# Fitting a nanobody to a transcriptional regulator

The site on this target, a transcriptional regulator, posed a problem of mixed chemistry. Its helices and loops placed hydrophobic side chains, which favor burial, beside acidic ones, which are costly to bury without a polar partner.

Target sequence: MKNDVPNRREAAGLSQGELAEEVGVTRQTINAIERERYDPSLELAFELADHFDCRIEDLFEPELDGNGSEP

Starting nanobody (VHH): QWQLVESGGGLVQAGGSLRLSCTASGFDFDEEIMGWYRQTAGNEREWVAFITSVGLKLYADSVKGRFTISRDNAKNTVYLQMNSLKPEDTAVYYCAAIFRKRIGGRRTNYTYWGQGTPVTVSS

Every structure and effect on binding described here was computed, not measured in an experiment. Residues are numbered sequentially along each chain, not by an antibody scheme.

In the starting model, binder Ile33, Ile98 and Arg100 lay against target Phe46, while binder Trp47, Phe50 and Leu58 met target Leu42. Salt bridges joined binder Lys57, Arg100 and Arg102 to target Asp65, Asp50 and Asp53, respectively. Each mutant was made from the running best, initially this design, and compared with it.

## 1. R100L

The CDR3 mutation R100L was predicted to diminish binding and was discarded. Arg100 had rested on target Phe46 and paired with target Asp50. With leucine, the nanobody could not be placed reliably, leaving it unclear whether the lost charge or the new shape mattered.

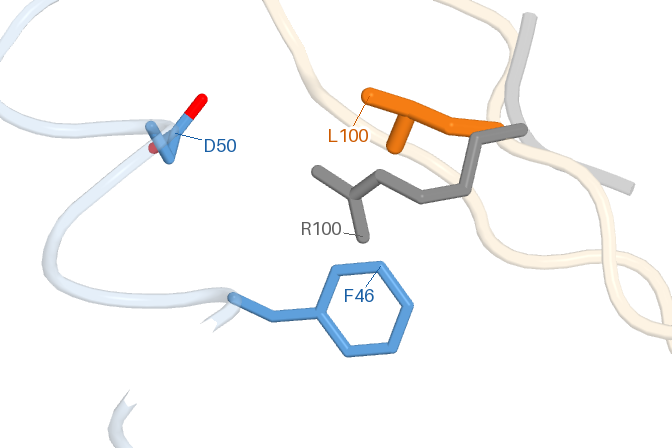
R100L is shown with target Phe46 and Asp50, with the old side chain gray, the new one orange and target residues blue. Here and below, any dashes link polar atoms that lie close in one sampled model; the text goes by what most predictions agree on, which may be fewer bonds.

## 2. T52N and N109W

Combining T52N in CDR2 with N109W in CDR3 lowered predicted affinity, so the starting design stood. Thr52 had contacted target Glu57, and Asn109 had grazed target Phe46. The bulky tryptophan may have been hard to accommodate, but no dependable complex emerged and neither mutation was tested alone.

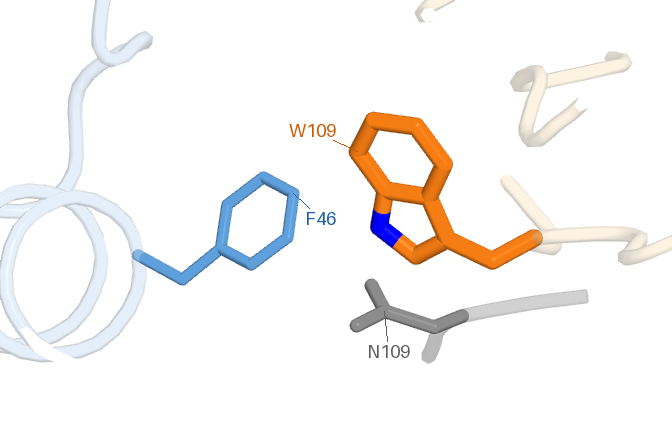
N109W is overlaid on the earlier design's pose beside target Phe46.

## 3. R100V

R100V ranked better and became the running best. Valine kept the contact with target Phe46, while binder Arg107 took over the salt bridge to target Asp50. Binder Lys57 lost its bridge to target Asp65.

Position 100 evidently did not need a charge. Since leucine had fared worse, the short, β-branched shape of valine probably suited the space beside the aromatic ring.

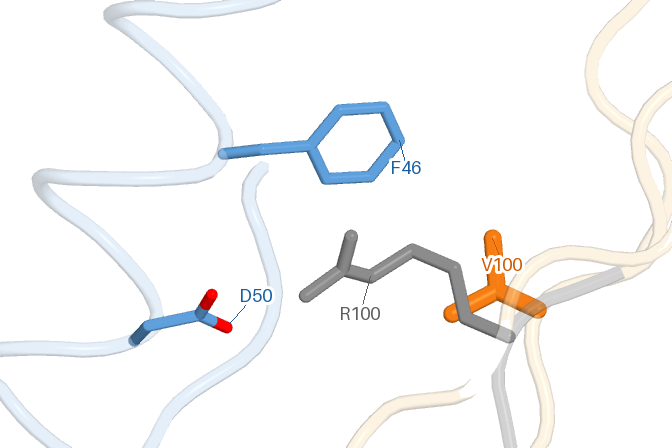
R100V is shown with target Phe46 and Asp50.

## 4. L56G and N109E

The mutant carrying L56G and N109E ranked far worse and was dropped. Leu56 in CDR2 had nestled among target Met1, Ile56, Phe60 and Pro62, whereas Asn109 only skimmed target Phe46. No reliable binding arrangement was found. Glycine would leave that hydrophobic patch uncovered and loosen the loop, a plausible cause that this pair could not isolate.

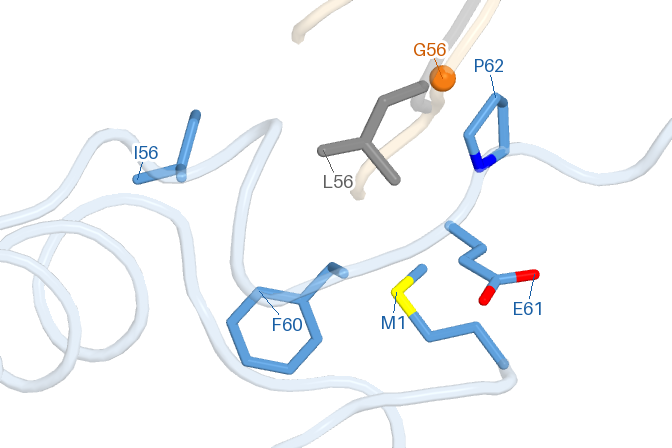
L56G is overlaid on the earlier pose with target Met1, Ile56, Phe60, Glu61 and Pro62.

## 5. L56I and L58N

Together, the CDR2 mutations L56I and L58N left predicted affinity about the same and were not adopted. The new isoleucine retained the old leucine's partners and added target Glu57 and Glu61. Asn58 exchanged packing against target Met1, Pro40 and Leu42 for contact with target Asp39 and hydrogen bonds to the target backbone at Asp39 and Pro40. Binder Asp61 lost its hydrogen bond to target Tyr38. Gains and losses may have cancelled.

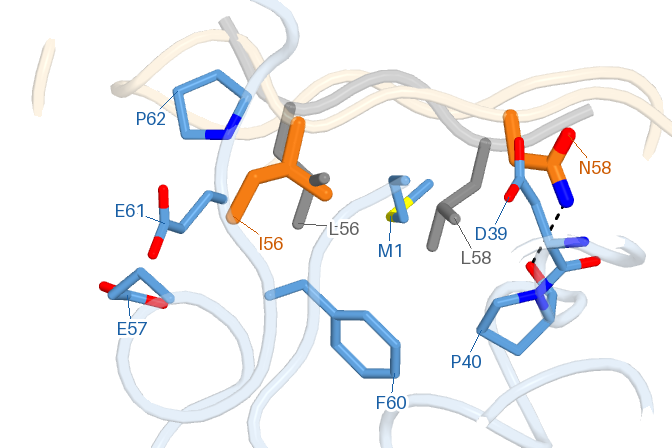
L56I and L58N are shown with target residues including Met1, Asp39, Pro40 and Phe60.

## 6. T52H and R107E

Predicted affinity was much lower with T52H and R107E, and neither was kept. Thr52 had touched target Glu57, while Arg107 in CDR3 had lain against target Phe46 and bridged to target Asp50. The mutant's placement was uncertain. Glutamate would turn attraction to the aspartate into repulsion, although the larger histidine may also have contributed.

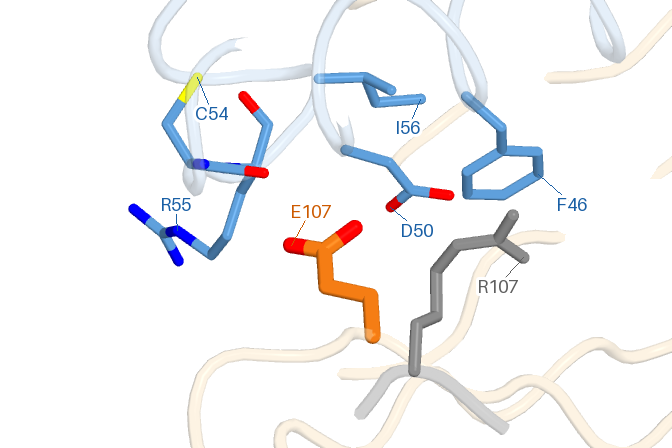
R107E is overlaid on the earlier pose with target Phe46, Asp50, Cys54, Arg55 and Ile56.

## 7. I98Y

I98Y in CDR3 was predicted to diminish binding sharply and was rejected. In the running best, Ile98 had only brushed target Leu42, and tyrosine yielded no trustworthy complex. So faint a contact did not explain the loss, though the larger ring may have lacked room.

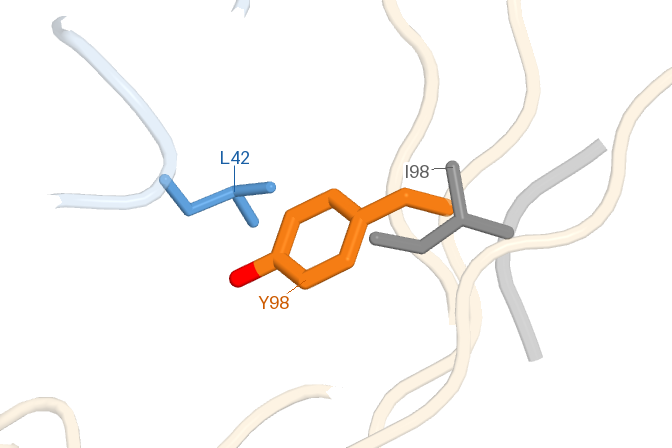
I98Y is shown beside target Leu42.

## 8. I33Y and V54L

The modelled interface improved with I33Y in CDR1 and V54L in CDR2, and both entered the running best. Tyr33 preserved isoleucine's contact with target Phe46 and also reached target Glu57, packing against it and forming a hydrogen bond. Leu54 only grazed target Glu57 and Pro62, where valine had sat against the glutamate. Binder Phe50 gained contacts with target Phe46 and Ile56.

A ring tipped with a hydroxyl suits a boundary between hydrophobic and acidic surface, but the gain could be assigned only to the pair.

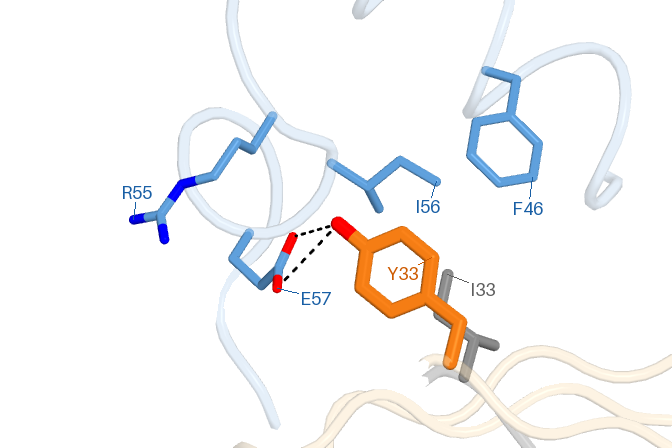
I33Y is shown with target Phe46, Arg55, Ile56 and Glu57.

## 9. F50L

F50L in CDR2 ranked worse, so phenylalanine stayed. Its ring had spanned target Leu42, Phe46 and Ile56, of which leucine reached only Leu42. Binder Leu58 also lost its contact with that residue. New hydrogen bonds to target Glu57, from binder Thr52 and the Leu54 backbone, apparently could not replace the hydrophobic packing.

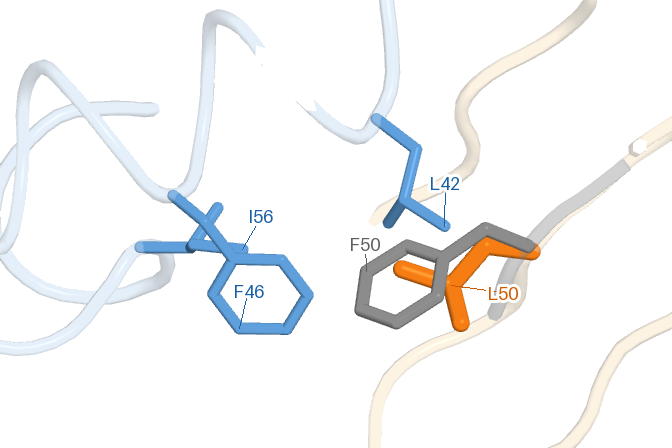
F50L is shown with target Leu42, Phe46 and Ile56.

## 10. K57F

Predicted affinity fell with the CDR2 mutation K57F, which was set aside. Lys57 had made glancing contact with target Met1, and phenylalanine merely skimmed target Met1 and Gly66. Binder Lys64 gained a salt bridge to target Asp39. These contacts did not account for the decline.

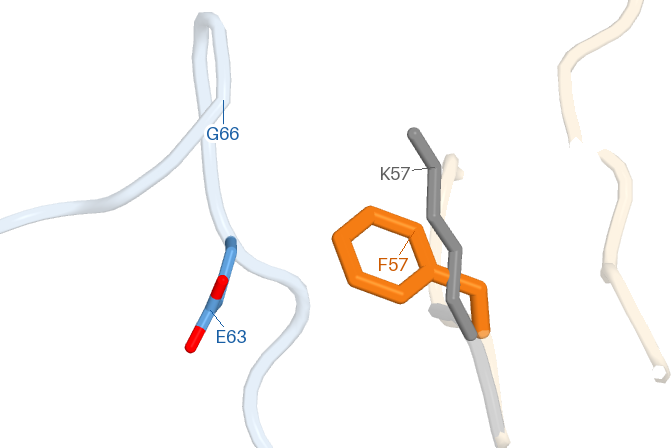
K57F is shown with target Glu63 and Gly66.

## 11. L58F and N109E

With L58F and N109E, the modelled interface deteriorated severely, leaving the running best unchanged. Leu58 had fitted against target Met1, Pro40 and Leu42, while Asn109 scarcely reached target Phe46. The mutant had no convincing docked position. A rigid ring may have crowded the leucine's niche, although the glutamate's share was unresolved.

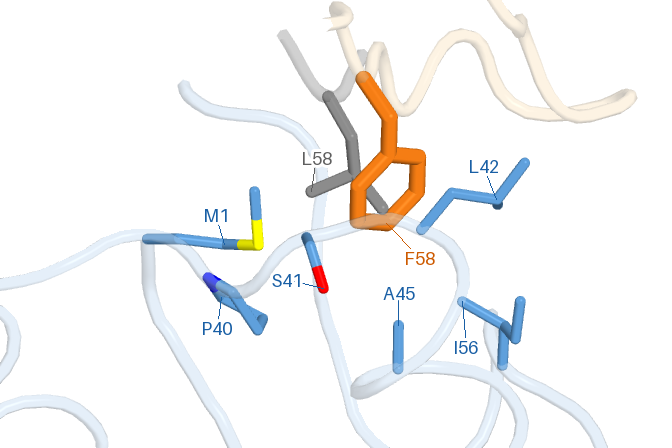
L58F is shown with target Met1, Pro40, Ser41, Leu42, Ala45 and Ile56.

## 12. F50V and R107V

F50V with R107V was predicted to diminish binding and was not retained. Like leucine before it, Val50 kept target Leu42 but lost target Phe46 and Ile56. Arg107 had formed a salt bridge to target Asp50 and a hydrogen bond to the backbone of target Cys54. Val107 instead touched target Phe46 and bonded to the aspartate through its own backbone, while binder Arg102 picked up the cysteine. Reduced packing, the missing charge pair or both could explain the result.

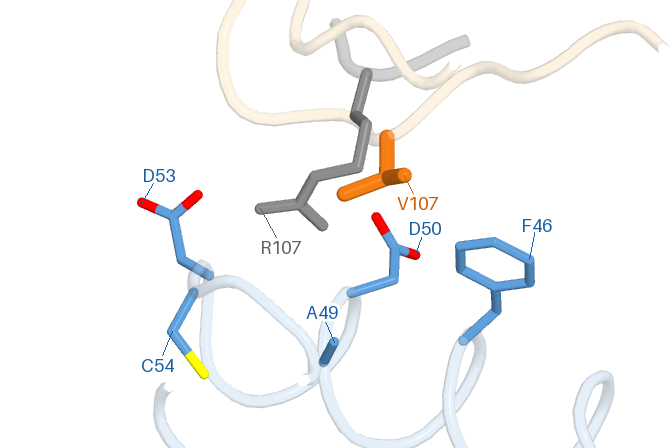
R107V is shown with target Phe46, Ala49, Asp50, Asp53 and Cys54.

## 13. S53D and N109E

The mutant with S53D and N109E ranked about level with the running best and did not replace it. Neither serine nor aspartate at CDR2 position 53 held a lasting target contact, and Glu109 grazed target Phe46 as asparagine had. This tolerance suggested that L56G and L58F had driven the large losses in mutants 4 and 11.

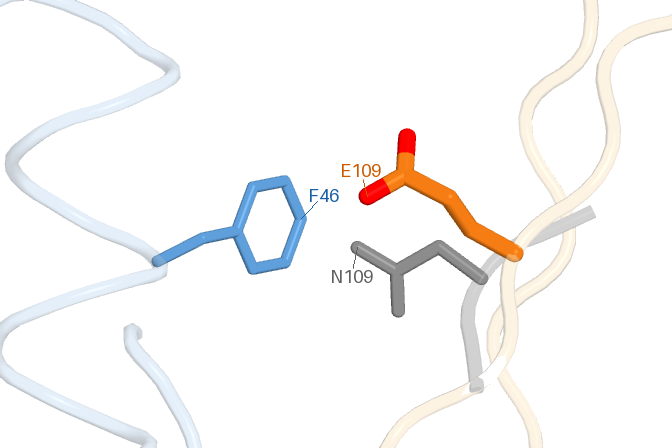
N109E is shown beside target Phe46.

## 14. G55Y

G55Y in CDR2 was predicted to boost binding and joined the running best. Glycine had hardly reached target Pro62, whereas tyrosine lay against target Pro71. Aromatic rings pack well on proline, which may explain the gain, although a contact at a chain's end could be mobile. Binder Arg102 also traded its salt bridge to target Asp53 for a hydrogen bond to the backbone of target Cys54.

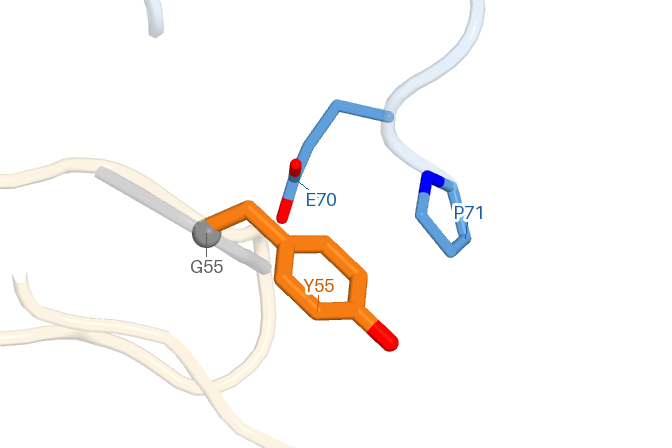
G55Y is shown with target Glu70 and Pro71.

## 15. L58Y

L58Y gave far lower predicted affinity and was discarded. Leucine had contacted target Met1, Pro40 and Leu42, but the tyrosine mutant could not be positioned with confidence. As a single mutation, it strengthened the inference that this niche could not accommodate an aromatic ring.

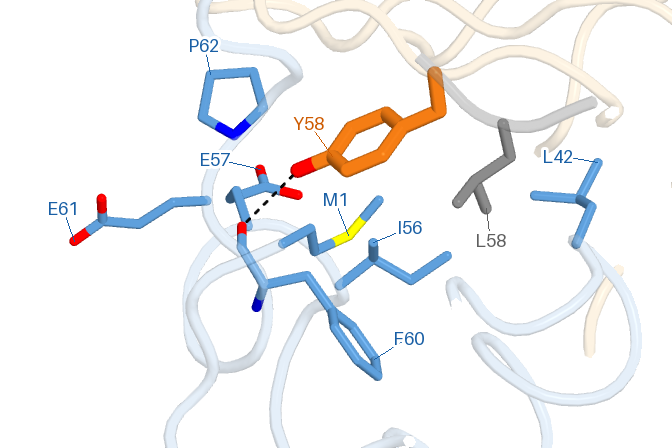
L58Y is shown with target residues including Met1, Leu42, Ile56 and Phe60.

## 16. Y33P and L58N

The pair Y33P and L58N ranked far worse and was not carried forward. Tyr33 had linked target Phe46 and Glu57, and Leu58 had covered target Met1, Pro40 and Leu42. No credible complex remained. Because L58N had been tolerated in mutant 5, proline was the likelier cause: it removed the aromatic ring and hydroxyl and may have distorted the backbone.

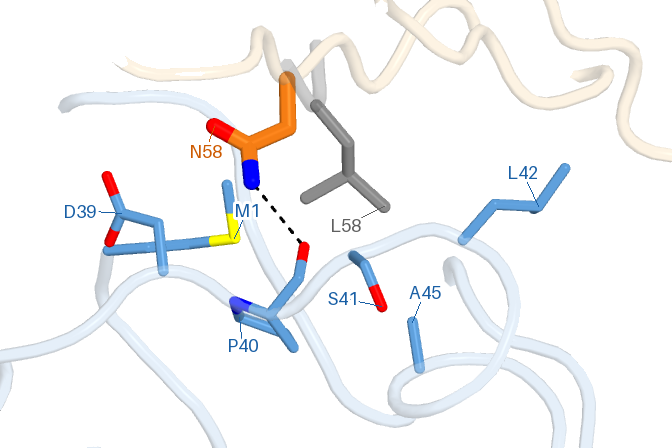
L58N is shown with target Met1, Asp39, Pro40, Ser41, Leu42 and Ala45.

## 17. R102G

The modelled interface deteriorated with R102G in CDR3, so arginine was retained. It had paired with target Asp50 and hydrogen-bonded to the backbone of target Cys54, whereas glycine made no persistent contact. Binder Arg107 gained contacts with target Asp53 and Cys54 but left target Phe46. One arginine apparently could not do the work of both, and added loop flexibility may also have hurt.

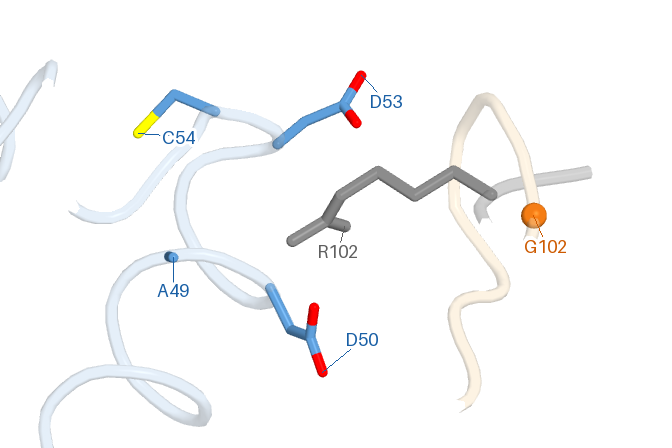
R102G is shown with target Ala49, Asp50, Asp53 and Cys54.

## The resulting design and its lessons

The overall best was mutant 14, which carried I33Y, V54L, G55Y and R100V. It ranked far better than the start, and its interface was predicted with confidence.

Final sequence: QWQLVESGGGLVQAGGSLRLSCTASGFDFDEEYMGWYRQTAGNEREWVAFITSLYLKLYADSVKGRFTISRDNAKNTVYLQMNSLKPEDTAVYYCAAIFVKRIGGRRTNYTYWGQGTPVTVSS

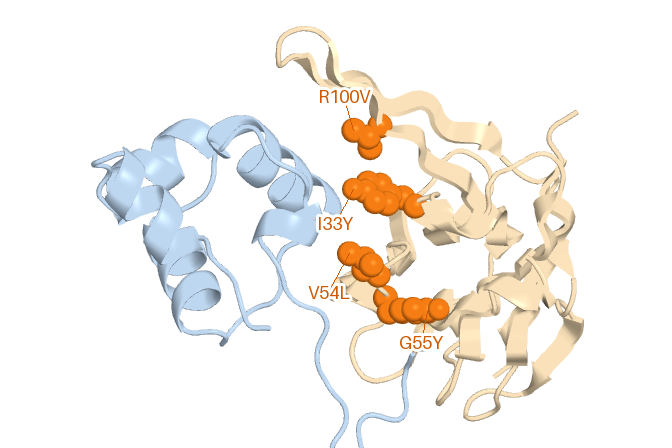
The whole final complex is shown with the target pale blue, the binder pale orange and side chains that differ from the start as orange spheres.

The predictions favored close hydrophobic cover of target Leu42, Phe46 and Ile56. On the binder, this meant an aromatic ring at 50, a compact valine at 100 and aliphatic side chains at 56 and 58, although Asn58 was tolerated alongside L56I. Tyrosine was favored at 55, against target Pro71, and, together with V54L, at 33, where it spanned target Phe46 and Glu57.

The acidic side of the site favored binder Arg102 and Arg107, both paired with target Asp50. Framework residues Trp47, Asp61 and Lys64 contacted the target stretch from Tyr38 to Leu42 but were never varied.

The predictions argued against aromatic rings at binder positions 57, 58 and 98, leucine at 100, a smaller side chain at 50 and glycine at 102. Less directly, paired mutations warned against glycine at 56, proline at 33 and loss of the positive charge at 107.